# Interface changes in a minibinder against a MazG domain protein

The target was a MazG nucleotide pyrophosphohydrolase domain-containing protein from Bacillales.

Target sequence: MNSMNELTERIEDWAIEKKLHVADPTKQILKLGEEYGELCQGMVKSVYDLVIDSIGDMYVVLTILSKQLGVDIQRCTEVAYSEIKDRKGEMINGVFVKQQDIKETSSVDEKSSQRKYHPWQPL

Starting binder sequence: QIPVNEDGNFLSPEEREALLRFMRSLNRRRLAFARRYARQGGDSPEVQRIIRRFEEYLRDAEEDLAAMQ

All structures and binding effects here are model predictions, and experiments might show something different.

## The loop and first helix near target V44 and S46

The first design carried G8E, at a binder loop glycine that only grazed target S46. Introducing it gave no appreciable shift in predicted binding, and the starting design was retained. The glutamate also just grazed S46, so its charge apparently found no partner.

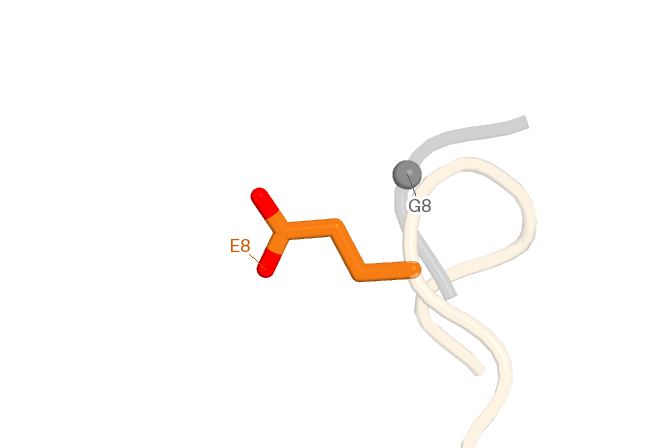
Binder change G8E, with the old residue gray and the new one orange; target residues, blue in close-ups, are too distant to be drawn. The close-ups each come from a single predicted structure, whose polar contacts are dashed; the text goes by what most predictions agree on, which may be fewer bonds.

L19A shortened a leucine in the binder's first helix that rested against target V44. The predicted outcome for binding was essentially no change, and leucine was kept. Alanine scarcely reached V44, while binder R16 came near the like-charged target K45, binder Y37 gained contact with target D24, and binder V47 left target K27. The leucine's contact appeared dispensable.

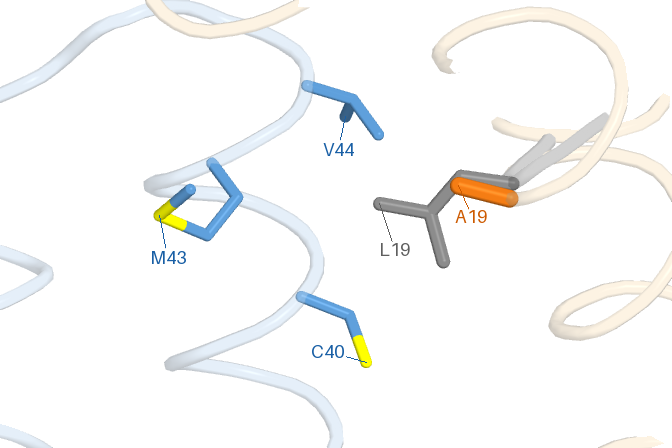
Binder change L19A, with target C40, M43 and V44.

## Aromatic residues along the interface

Y37S replaced a first-helix tyrosine that hydrogen-bonded to target D24 and lay against target T26 and L30. With serine in place, predicted binding fell, and the change was dropped. Only a faint contact with T26 remained. Serine has a hydroxyl too, but was probably too short to reach D24 or cover L30.

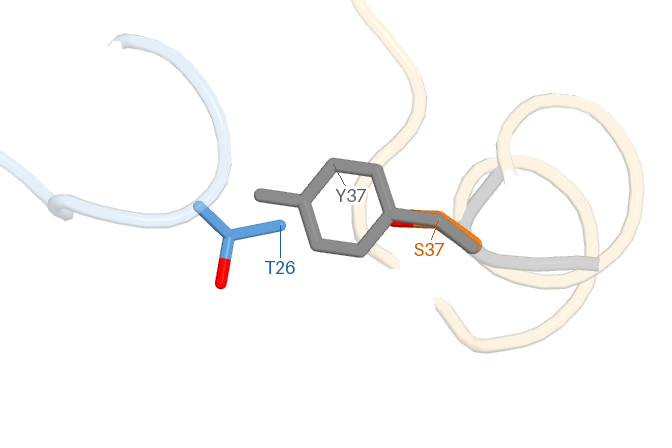
Binder change Y37S beside target T26, with the old binder laid onto the new pose.

F54L exchanged a second-helix phenylalanine that sat against target G33 and E34. Introducing leucine gave a decline in predicted binding, so F54 stayed. This binder could not be placed reliably on the target, leaving its contacts unknown. A flat ring may suit the backbone exposed at a glycine, but that explanation was tentative.

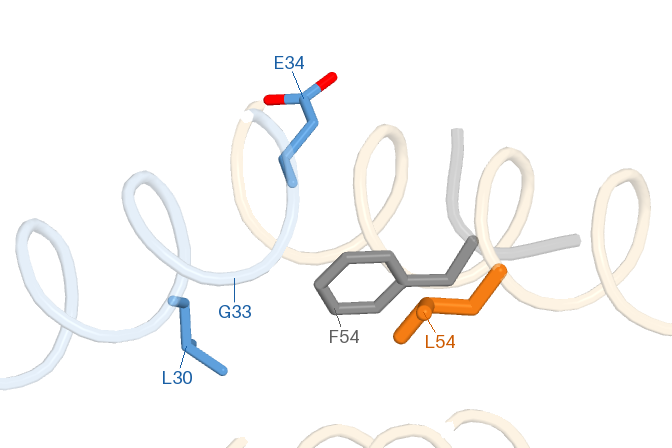
Binder change F54L, with target L30, G33 and E34.

F10N altered a binder loop residue that nestled among target M43, S46, V47 and Y48 and hydrogen-bonded to S46 through its backbone. The outcome was a decline in predicted binding, and F10 was retained. Asparagine merely brushed S46, binder I2 lost target V51, and binder R16 lost its hydrogen bond to the target V44 backbone. A small polar amide probably could not fill this largely hydrophobic patch.

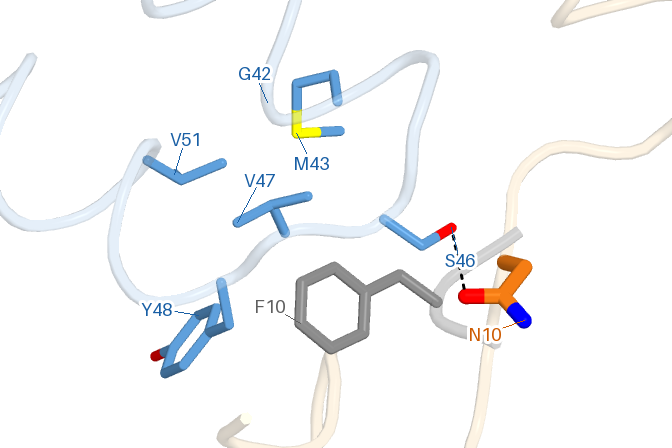
Binder change F10N, with target G42, M43, S46, V47, Y48 and V51.

## Charged contacts at the ends of the second helix

S44D/R49H changed a loop serine that grazed target K27 and a second-helix arginine that formed a salt bridge with target E34 close to the positive target K31. With both in place, predicted binding rose, and this became the best design so far. Binder D44 formed a salt bridge with K27, and binder H49 hydrogen-bonded to E34. The new charge pair, reduced repulsion from K31, or both could have contributed.

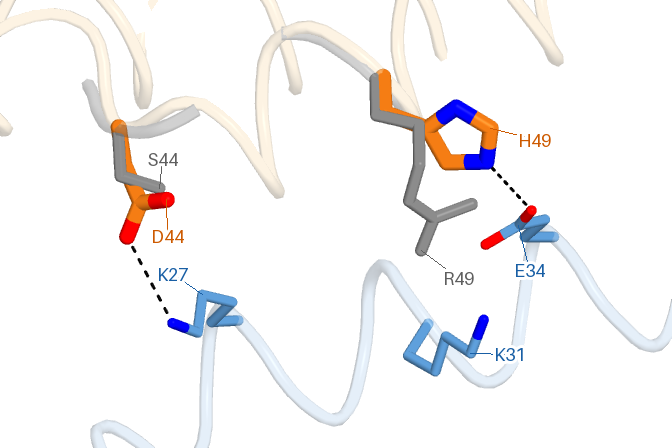
Binder changes S44D/R49H, with target K27, K31 and E34.

D60P replaced a second-helix aspartate that, in the best design so far, formed a salt bridge with target K45. Introducing proline gave a large decline in predicted binding, and it was discarded. It hardly reached target Q41, and binder D64 also lost its bridge to K45. Proline lacks both the charge and a backbone amide hydrogen, so it may have distorted the helix as well.

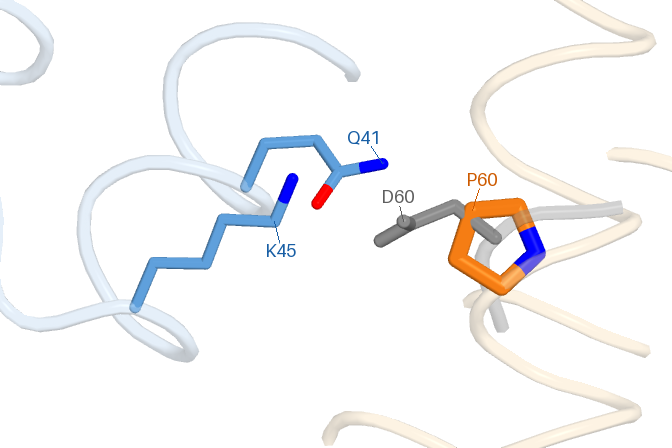
Binder change D60P, with target Q41 and K45.

L19F/D64N enlarged the leucine beside target V44 and neutralized an aspartate paired with target K45. The predicted outcome was much weaker binding, and neither change was kept. Binder F19 touched target C40 and V44, whereas binder N64 had no lasting target contact. The lost salt bridge was a plausible cause, as with D60P, although crowding by the new ring could not be excluded.

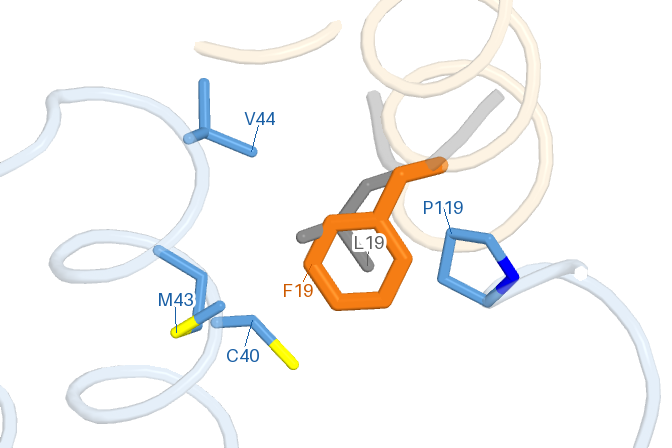
Binder change L19F, with target C40, M43, V44 and P119.

## The target surface from D24 to Q41

F22H changed a first-helix phenylalanine that leaned on target Y36. With histidine in place, predicted binding rose, and F22H joined S44D/R49H in the best design so far. Histidine kept the packing and added a hydrogen bond to Y36, although binder L11 lost contact with target W120. A polar ring probably suited tyrosine, which offers both an aromatic face and a hydroxyl.

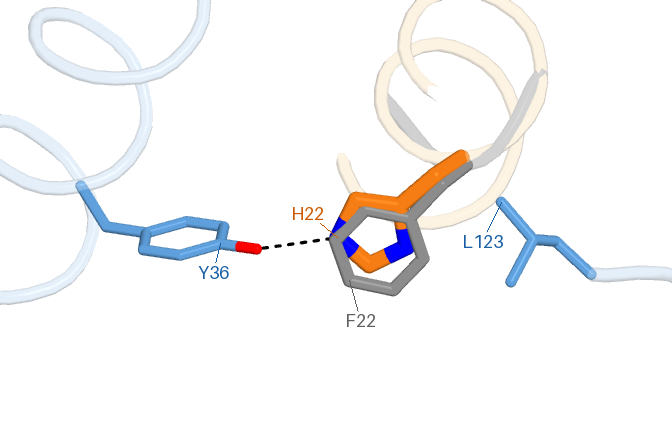
Binder change F22H, with target Y36 and L123.

Y37V revisited the binder tyrosine, which now contacted target T26, K27 and L30 and hydrogen-bonded to target D24. Introducing valine gave a steep decline in predicted binding, so Y37 stayed. Valine kept only T26 and L30. Binder I50 lost target K31 and E34, while binder P3 and V47 gained target Y117 and L30, respectively. Together with Y37S, this suggested that the site needed tyrosine's reach, which neither a short polar nor a short hydrophobic residue supplied.

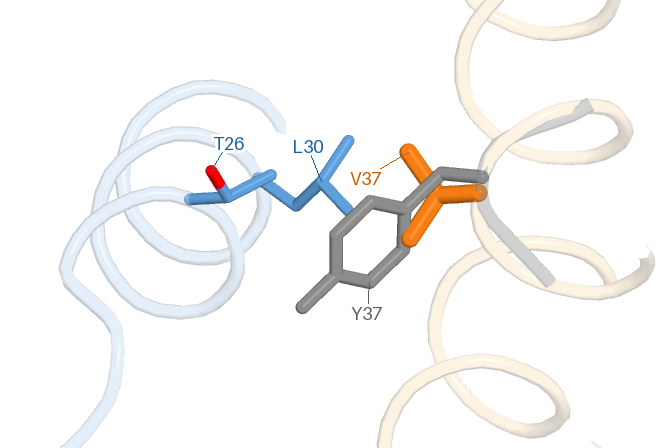
Binder change Y37V beside target T26 and L30, with the old binder laid onto the new pose.

Y57W replaced a second-helix tyrosine that covered target E34, G37, E38 and Q41 and hydrogen-bonded to the backbone of E34 and E38. The outcome for predicted binding was a decline, and tyrosine was retained. Tryptophan covered the same residues without those bonds. Among other shifts, binder H49 lost its bond to E34 and binder E46 gained a salt bridge with target K31. The tyrosine hydroxyl seemed to matter more than extra ring area.

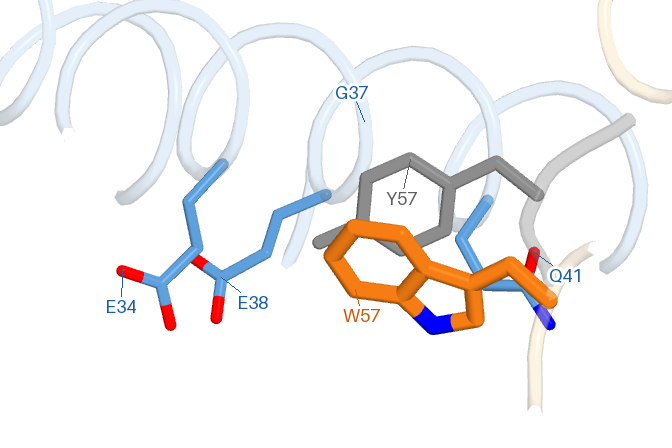
Binder change Y57W, with target E34, G37, E38 and Q41.

A34Y/E56N altered binder residues that only skimmed target L30 and Q41, respectively. With the pair in place, predicted binding fell sharply, and both were dropped. Binder Y34 settled against L30, and binder N56 made no persistent contact. Binder F33 lost target T26, binder Y37 lost target K27, and binder H49 lost its bond to target E34. The bulky tyrosine may have displaced its neighbours, but its effect was not separated from that of E56N.

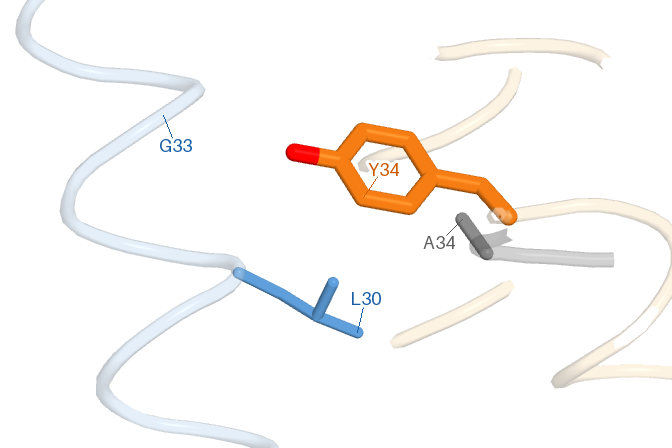
Binder change A34Y, with target L30 and G33.

R16K/E46D changed an arginine that touched target V44 and hydrogen-bonded to its backbone, and a glutamate that lay against target K27 in a salt bridge. Introducing both gave no clear shift in predicted binding, and neither was carried forward. Binder K16 kept the packing without the hydrogen bond, while binder D46 kept both interactions with K27. These positions appeared to tolerate a pair of charge-preserving swaps.

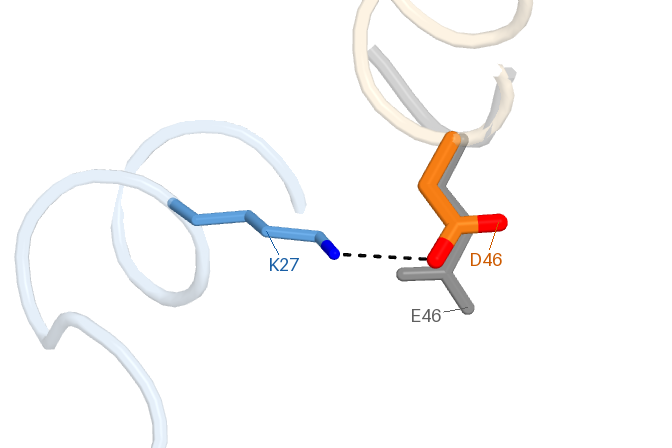
Binder change E46D, with target K27.

A18I/I50H replaced a first-helix alanine with no consistent target contact and a second-helix isoleucine seated among target L30, K31 and E34. The predicted outcome was weaker binding, and the pair was discarded. Binder I18 reached target W120, and binder H50 kept L30 and K31 but traded packing against E34 for a hydrogen bond. Binder V47 and F54 gained L30 as binder Y37 lost it, and binder Y57 lost its bond to target E38. Histidine may have fitted less well than an aliphatic side chain, though A18I could have contributed.

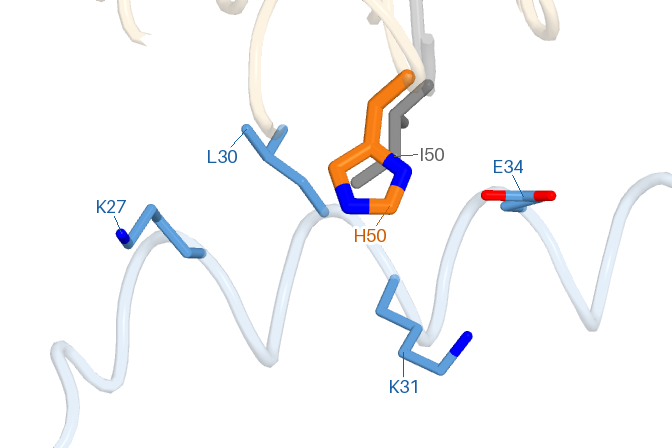
Binder change I50H, with target K27, L30, K31 and E34.

R30W exchanged a first-helix arginine that rested on target G33 and hydrogen-bonded to its backbone. With tryptophan in place, predicted binding rose, and the change was added to the best design so far. The ring spread over target I29, L30 and G33, and binder F10 gained contact with target G42. Glycine leaves room on a helix surface, and covering this nonpolar patch probably outweighed the lost hydrogen bond.

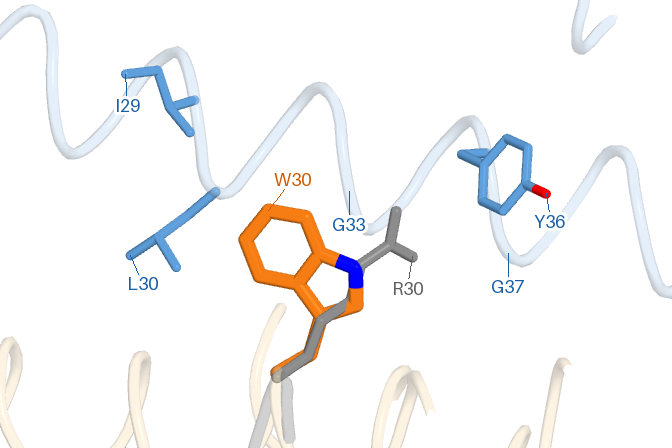
Binder change R30W, with target I29, L30, G33, Y36 and G37.

R21Y/H49R changed a first-helix arginine without a stable target contact and reverted the histidine bonded to target E34. Introducing the pair left predicted binding about level, so it was not adopted. Binder Y21 found no regular partner, and binder R49 again bridged to E34 near the like-charged target K31. This hinted that S44D had mattered more in the earlier gain, although it was never tested alone.

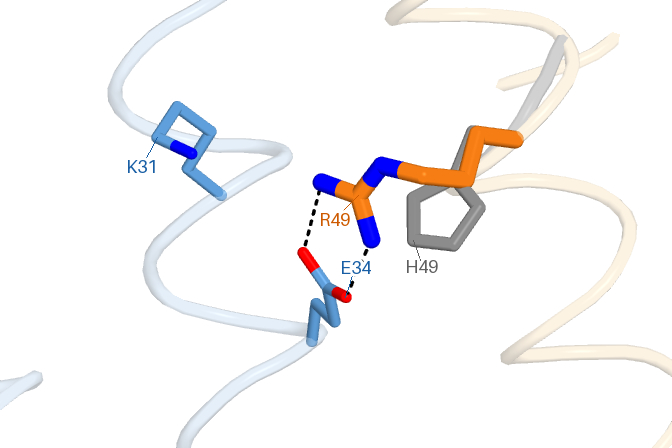
Binder change H49R, with target K31 and E34.

## The whole interface

The best design overall carried F22H/R30W/S44D/R49H. It was predicted to bind far better than the starting design, with a confidently modelled interface.

Final binder sequence: QIPVNEDGNFLSPEEREALLRHMRSLNRRWLAFARRYARQGGDDPEVQHIIRRFEEYLRDAEEDLAAMQ

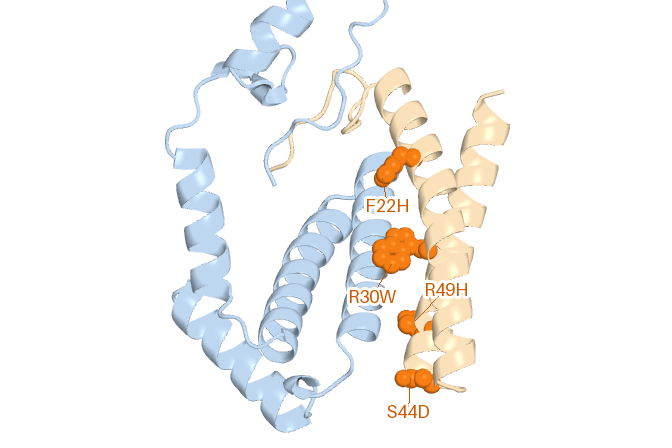
The final complex, with the target pale blue, the binder pale orange and side chains that differ from the start as orange spheres.

The predictions favored aromatic binder residues along the interface: F10 in the patch around target M43 and Y48, W30 over target I29, L30 and G33, and, less certainly, F54 beside target G33. Where the target offered hydrogen-bond partners, they favored polar rings: binder H22 at target Y36, binder Y37 at target D24, and binder Y57 at the backbone of target E34 and E38. Less direct evidence supported an aliphatic residue at binder position 50, acidic residues at 44 and 46 facing target K27, and acidic residues at 60 and 64 near target Q41 and K45.

The predictions disfavored shrinking the binder's rings at positions 10, 37 and 54, replacing Y57 with tryptophan, and placing proline at 60. Added bulk at 34, histidine at 50 and loss of charge at 64 also looked risky, although each was tried only alongside another change.